The target is the Ricin B lectin domain-containing protein from Sclerotiniaceae.

Target sequence: MIAPLSSIDPLTDGKYHLVSRLSEGETTSFLGVVDGKVAITADTSTVWHFAYQSDRGSYRIWHDGTNNVLDSTQTPYNYAAVCQCHDANWQQWAARLQIDGTRPRDDHRRLAGFTLAPLNFPRNVLSVAGSGNGSLVNVLPAIAHGEEIHPTQLWFALPV

Starting minibinder sequence: DLENIIEGYKFAAKWLEKRGKKVKIFVVGDVKEKALKKLKKAFPDNEVTVIPRSEVDKEIEKIAENLPEEVAPVLIILGPEDN

Folding the sequences together gives this model.
């Protein structure tokens, strides 16, 4: 039996740094809040608190230490932001883990990347709009080939 | 910063081309002529098409339905601050 590649296990609720797959060499690229904007940064001060919402099958993602959450905006073609928490679908994020069944179970790649799709536009995923640190993020259709997702759309959760 | 945005999407285009795809660039927004010139210069071997923001939902459906399998779309979204 072949496990489906779209199998999704929720991340354990908790506090994380979000790491972009664009991280390379000695430079780590985190999702952060820089000058009030959601952006890619080398700064480790931003913590994201994932809170699973079982009635929706998605996460509310808090900017830890604040009353703000990650917000895709009501329309999918704006930059993502942090906004005061409310109950709209554009503050709800479905995570899809990237599972490689050819890897051993004790391999750290079961903690491999995931996409984040806002519920108001579930075919779009959180995307780096640029090449690295300093870039803003938006939600775009997946840039995919077979089972692979482009690094600008692939995220890792590093427990805090 | 438009130059940083372009660099990121060049990486996306190259990534797809390495996997055998022909890349077609769709720029979404009210794109000013100066920005469009920079985009066309940055993607000289790719078709670059502008989609007004008011038409984007319809055009995405057409892209999903009509592009040949060997052609991959890359959407670049520009806001007013990026032009």
């Amino acid at each position: 039996m072949i496990a489906p590649l779209s199998s999704i296990d929720p991340l354990t609720d908790g506090k994380y740094h979000l790491v972009s797959r664009l991280s390379e060499g000695e430079t780590t690229s985190f999702l952060g809040v820089v000058d009030g904007k959601v952006a890619i940064t080398a700064d480790t001060s931003t913590v994201w608190h994932f809170a699973y919402q079982s009635d929706r099958g998605s996460y509310r993602i808090w900017h830890d230490g604040t009353n703000n959450v990650l917000d895709s905006t009501q329309t999918p073609y704006n930059y993502a932001a942090v906004c005061q928490c409310h109950d709209a679908n554009w503050q709800q994020w479905a995570a899809r883990l990237q599972i490689d069944g050819t890897r051993p179970r004790d391999d750290h790649r079961r903690l491999a990347g995931f996409t984040l799709a806002p519920l108001n536009f579930p075919r779009n995923v959180l995307s780096v709009a640029g090449s690295g640190n300093g870039s803003l993020v938006n939600v775009l259709p997946a840039i995919a080939h077979g089972e692979e997702i482009h690094p600008t759309q692939l995220w890792f959760a590093l427990p805090v | 910063d438009l130059e940083n945005i372009i660099e990121g999407y060049k990486f996306a285009a190259k990534w797809l081309e390495k996997r055998g795809k022909k890349v077609k660039i769709f720029v979404v927004g009210d794109v000013k002529e100066k920005a469009l010139k920079k985009l066309k210069k940055a993607f000289p071997d790719n078709e670059v098409t502008v989609i007004p923001r008011s038409e984007v939902d319809k055009e995405i459906e057409k892209i999903a339905e009509n592009l040949p399998e060997e052609v991959a779309p890359v959407l670049i979204i520009l806001g007013p601050e990026d032009n």

All structures and outcomes here come from comparing computed models; none is measured.

## Round 1

Are F11V, A12E and R53M together expected to weaken the starting design's binding?

Result: Yes, far weaker binding is expected. In the binder's first helix, F11 rests against target L22, H150 and P151, and A12 against H150. In its third helix, R53 hydrogen-bonds to the backbone of target Y77. The variant cannot be placed reliably, and no single swap can be blamed.

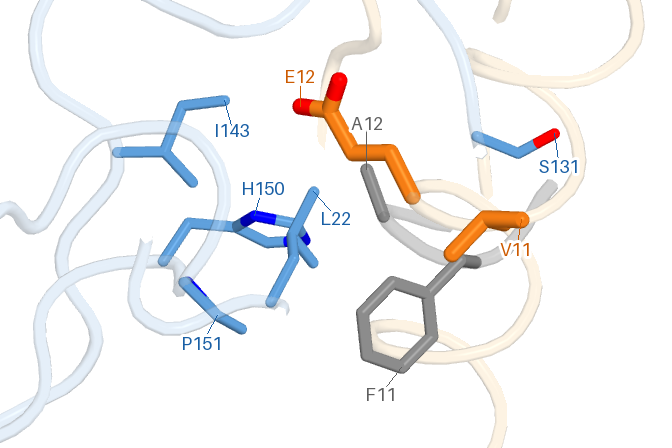
A12E and F11V near target L22, H150 and P151, with old side chains gray, new ones orange and target residues blue. In every panel, a dashed line is a polar contact in that particular model; some don't hold up in repeat predictions, and the text doesn't count them.

## Round 2

Does R19E, in the first helix, raise, lower or preserve predicted binding?

Result: It lowers predicted binding sharply. Binder R19 lies against target H145 and forms a salt bridge with E148. Glutamate would put like charges together, which may explain why no dependable complex emerges.

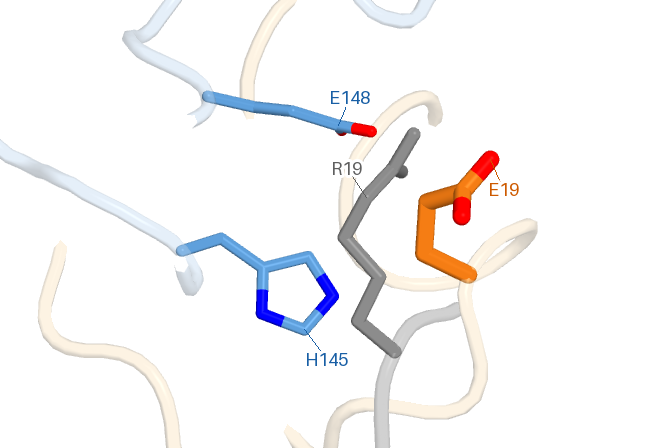
R19E beside target H145 and E148.

## Round 3

After the loop swap D82K, is the binder predicted to hold the target more or less avidly?

Result: Much less avidly, the prediction suggests. Binder D82 touches target Y79 and hydrogen-bonds to it. Lysine is longer and oppositely charged, so it probably cannot reproduce that bond, although the variant's position is uncertain.

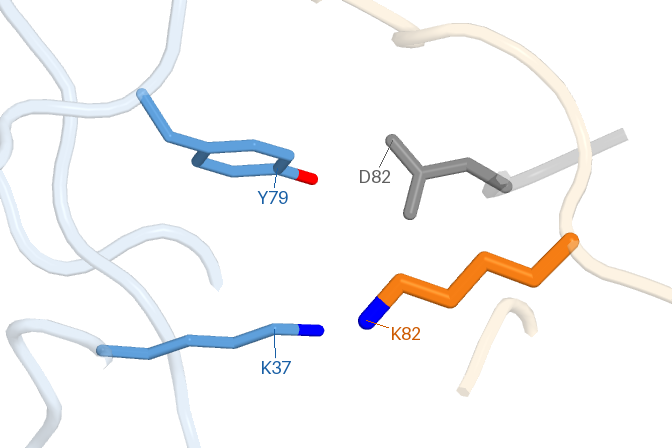
D82K, overlaid on the earlier design's pose, with target K37 and Y79.

## Round 4

Is W15R, in the first helix, predicted to strengthen or weaken binding?

Result: It is predicted to weaken it greatly. Binder W15 spreads across target A144, H145 and E148 through P151. Arginine gives no convincing fit, plausibly because a flexible, charged chain cannot cover this patch as a broad aromatic ring does.

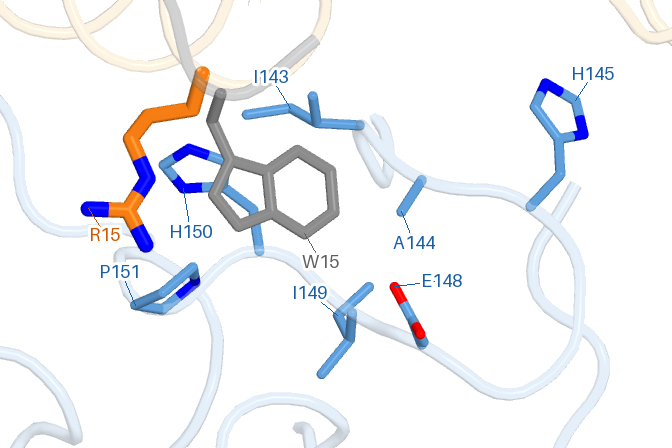
W15R among target A144, H145 and E148 through P151.

## Round 5

Is the L16R variant expected to bind less well than the current lead?

Result: Yes, much weaker binding is expected. L16, in the binder's first helix, makes a hydrophobic contact with target I143. The variant's placement is unresolved, but pressing a charge against that nonpolar side chain is likely to be costly.

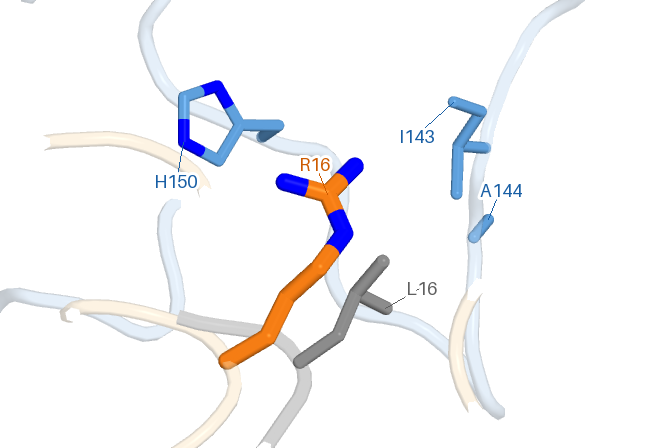
L16R near target I143, A144 and H150.

## Round 6

Do I5N, L16Q and I77V together raise, lower or preserve predicted binding?

Result: They lower predicted binding steeply. In the binder's first helix, I5 grazes target Y79, A129 and G130, while L16 meets target I143. Binder I77, on the third strand, sits against target Y77 and L140. All three swaps remove nonpolar surface, a possible reason no reliable complex forms, but their effects cannot be separated.

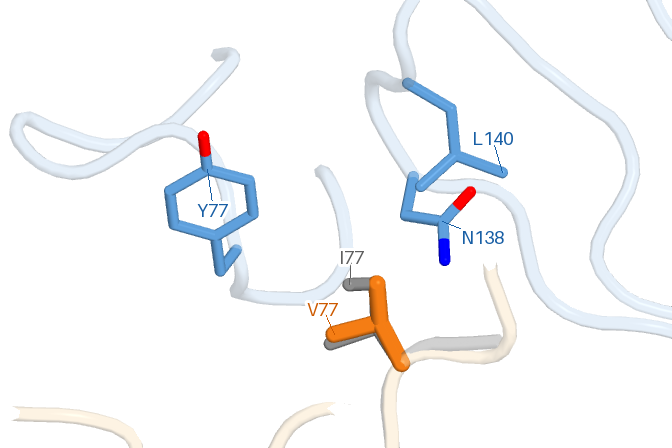
I77V, overlaid on the earlier design's pose, with target Y77, N138 and L140.

## Round 7

After E7D, F11Y and R19L in the first helix, is modelled binding more or less avid?

Result: Far less avid, as modelled. Binder E7 hydrogen-bonds to target S131, F11 contacts target L22, H150 and P151, and R19 pairs with target E148. The new contacts are uncertain. Aspartate has less reach, tyrosine adds a hydroxyl and leucine cannot form a salt bridge, so any of them could contribute.

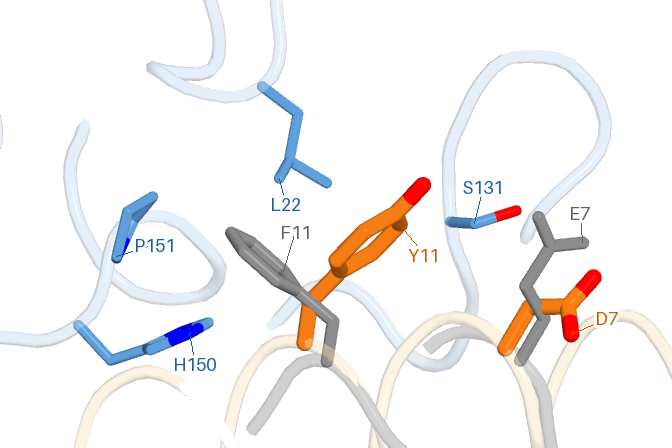
F11Y and E7D with target L22, S131, H150 and P151.

## Round 8

Are Y9H, L16Y and V56M predicted to strengthen or weaken binding?

Result: Together they are predicted to weaken it severely. Binder Y9 and L16, in the first helix, meet target L140 and I143 respectively, and V56, in the third, meets target Y77. Reshaping all three may spoil the hydrophobic fit, but there is no trustworthy arrangement to inspect.

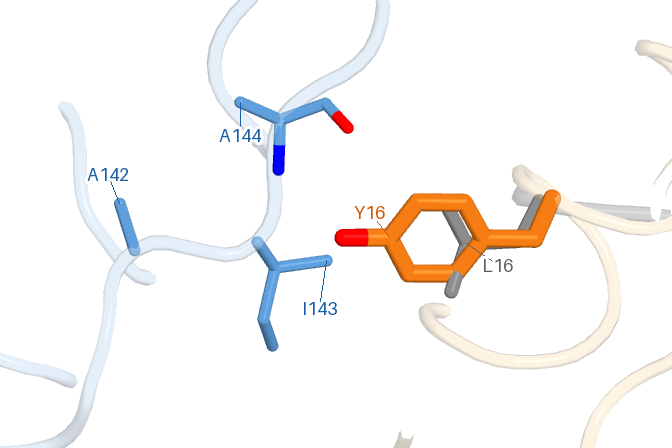
L16Y, overlaid on the earlier design's pose, with target A142, I143 and A144.

## Round 9

With G8Y in the first helix, is the variant expected to bind less well than the current lead?

Result: Yes, far weaker binding is expected. Binder G8 just brushes target G130 and S131. Having no side chain probably lets the helix approach this loop closely. Tyrosine may simply not fit, and the variant finds no clear position.

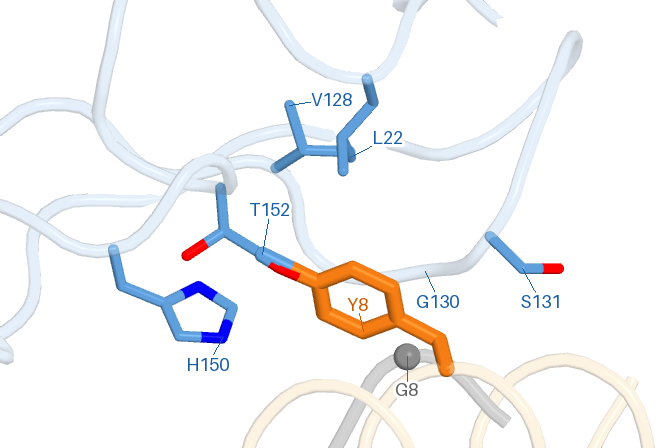
G8Y near target V128, G130, S131 and T152.

## Round 10

Do I5K, D57E and L75P together raise, lower or preserve predicted binding?

Result: They lower predicted binding greatly, so the starting design is still the current lead. Binder I5 skims target Y79, A129 and G130, and D57, in the third helix, skims target Y77. L75, on the binder's third strand, rests on target P141. Proline could distort that strand and lysine could bury a charge, but without a dependable complex both are conjecture.

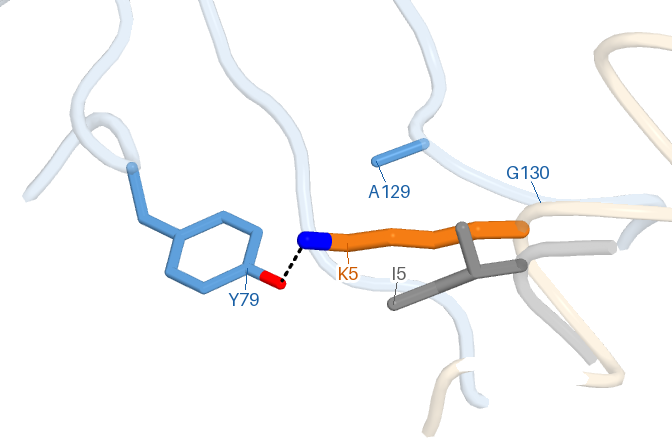
I5K with target Y79, A129 and G130.

## Round 11

After L75Y, on the third strand, is the binder predicted to hold on more or less avidly?

Result: Much more avidly, by prediction, and this variant becomes the current lead. Binder Y75 keeps leucine's contact with target P141, and binder I60 now reaches P141 too. Aromatic rings often sit well against proline, which may account for the gain.

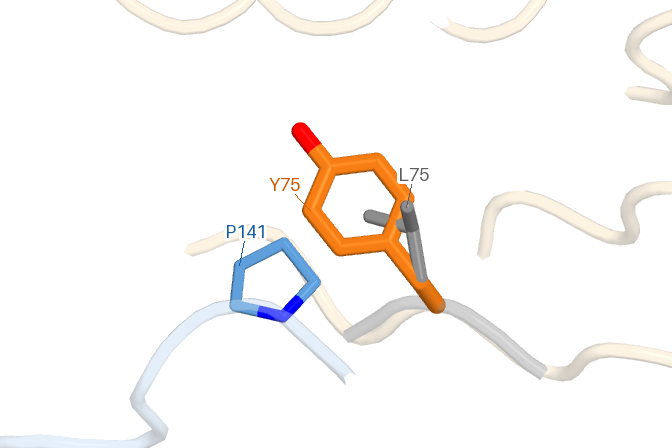
L75Y beside target P141.

## Round 12

Is G8E predicted to strengthen or weaken the current lead's binding?

Result: It is predicted to weaken it drastically. Binder G8 lies close to target G130 and S131, and glutamate there leaves the binder without a credible placement. Since tyrosine also fares badly, lack of room is a likelier cause than charge alone.

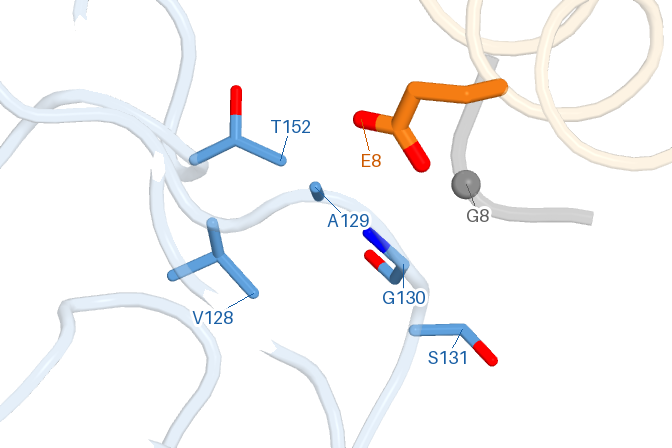
G8E near target V128 through S131 and T152.

## Round 13

Is weaker binding expected from F11D, in the first helix?

Result: No, better binding is expected, and the swap is carried forward. Binder F11's contacts with target L22, H150 and P151 give way to a hydrogen bond from D11 to H150. A small polar partner for the histidine apparently serves better here than a large ring.

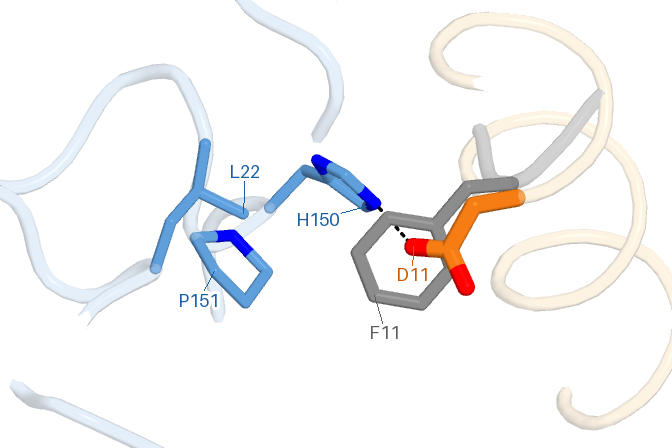
F11D with target L22, H150 and P151.

## Round 14

Does R19L on its own raise, lower or preserve predicted binding?

Result: It lowers predicted binding sharply. Binder L19 still touches target H145, but the salt bridge to E148 disappears, and binder W15 loses contact with target H145 and P151. Bonds gained from binder E7 to target S131 and from binder E81 to target K37 do not compensate. Taken with R19E, this suggests that the positive charge helps anchor the first helix.

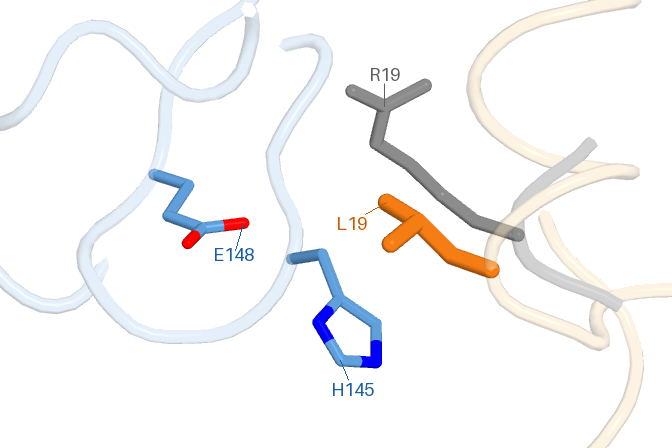
R19L beside target H145 and E148.

## Round 15

After A12V, D57E and I77V, is modelled binding more or less avid?

Result: More avid, as modelled, and all three join the current lead. Binder V12 adds target I143 to alanine's contact with H150. E57 settles against target P76 and F121, where aspartate only grazes Y77 and F121. Binder V77 keeps target Y77 but loses L140.

Elsewhere, binder E81 gains a salt bridge to target K37, while binder D11 and R53 lose their hydrogen bonds to target H150 and Y77. Fuller packing at positions 12 and 57 may outweigh the losses, but no swap is tested alone.

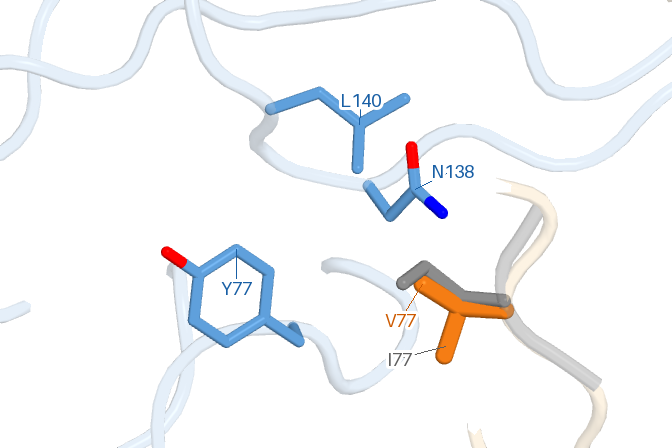
I77V with target Y77, N138 and L140.

## Round 16

Are Y9W, W15L and D82M predicted to strengthen or weaken binding?

Result: They are predicted to weaken it greatly, leaving no reliable fit. Binder Y9 contacts target A129 and L140, W15 covers much of the stretch from target I143 to P151, and D82 bonds to target Y79. Tryptophan may crowd the first site, leucine underfill the second and methionine forfeit the bond, in unknown proportions.

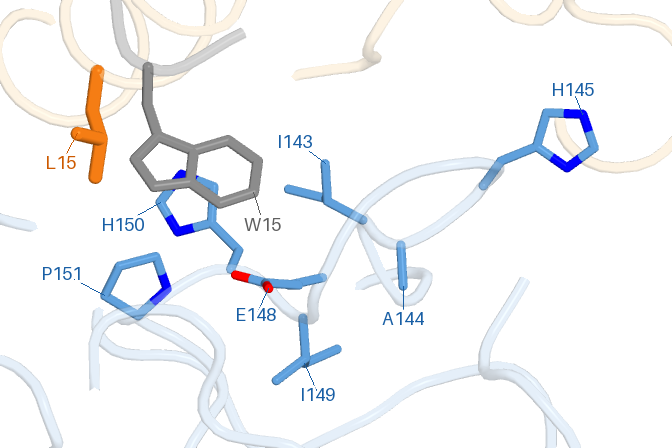
W15L among target I143 through H145 and E148 through P151.

## Round 17

With I5A in the first helix, is the variant expected to bind less well than the current lead?

Result: Yes, weaker binding is expected. Binder A5 still brushes target A129 and G130 but no longer reaches Y79, and binder Y9 loses target L140. Binder R53 regains its bond to the backbone of target Y77, without making up the difference. Isoleucine may support neighbouring packing despite its own light contacts.

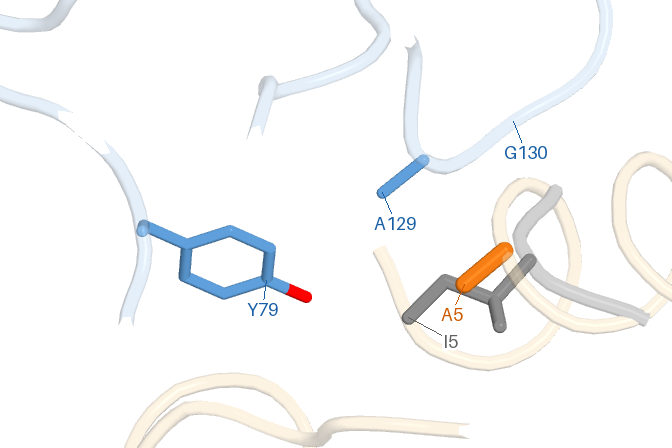
I5A with target Y79, A129 and G130.

## Round 18

Does E57I, in the third helix, raise, lower or preserve predicted binding?

Result: It roughly preserves predicted binding, and the current lead keeps E57. Both side chains lie against target P76 and F121, suggesting that this contact depends more on carbon surface than on charge.

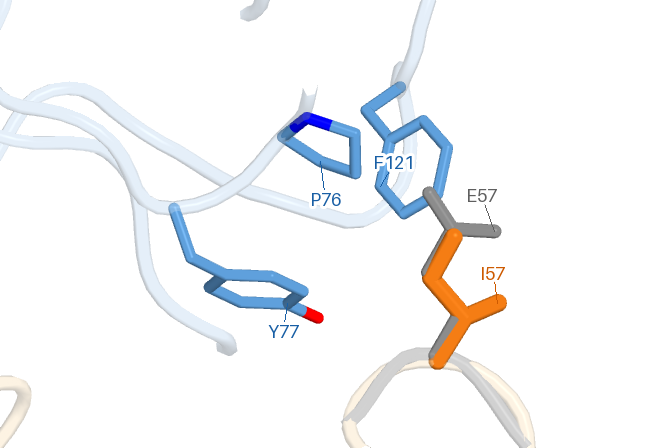
E57I near target P76, Y77 and F121.

## What the predictions favor

The best design overall carries F11D, A12V, D57E, L75Y and I77V, and is predicted to bind far better than the start.

Final sequence: DLENIIEGYKDVAKWLEKRGKKVKIFVVGDVKEKALKKLKKAFPDNEVTVIPRSEVEKEIEKIAENLPEEVAPVYIVLGPEDN

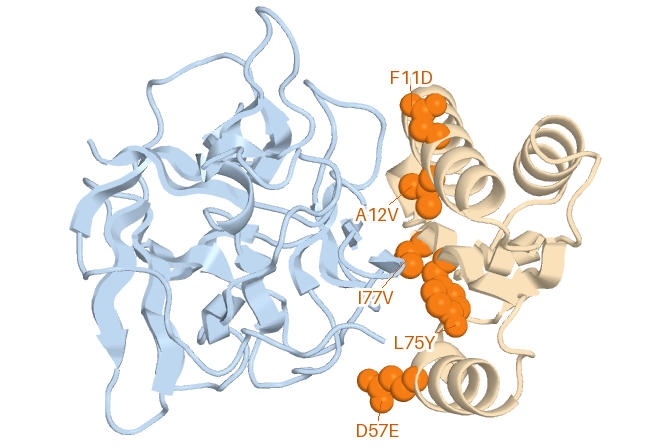
The final complex, with the target pale blue, the binder pale orange and side chains that differ from the start as orange spheres.

On the binder's first helix, the predictions favor a broad aromatic at W15, a positive charge at R19 facing target E148, and nonpolar side chains at V12 and L16 against target I143. Binder Y9 covers target A129 and L140, and N4 hydrogen-bonds to target S131 and S135. Isoleucine is preferred to alanine at position 5, and aspartate to phenylalanine at 11, although D11's hydrogen bond does not persist.

Elsewhere, they favor tyrosine at binder position 75 against target P141, and accept glutamate or isoleucine at 57. Binder R53, V56, I60 and V77 gather around target Y77. Acidic binder residues complete the interface, with D82 bonding to target Y79, E81 to target K37 and E61 to target R123.

The predictions argue against large side chains at binder position 8, arginine at 15 or 16, lysine at 82, and loss of the positive charge at 19.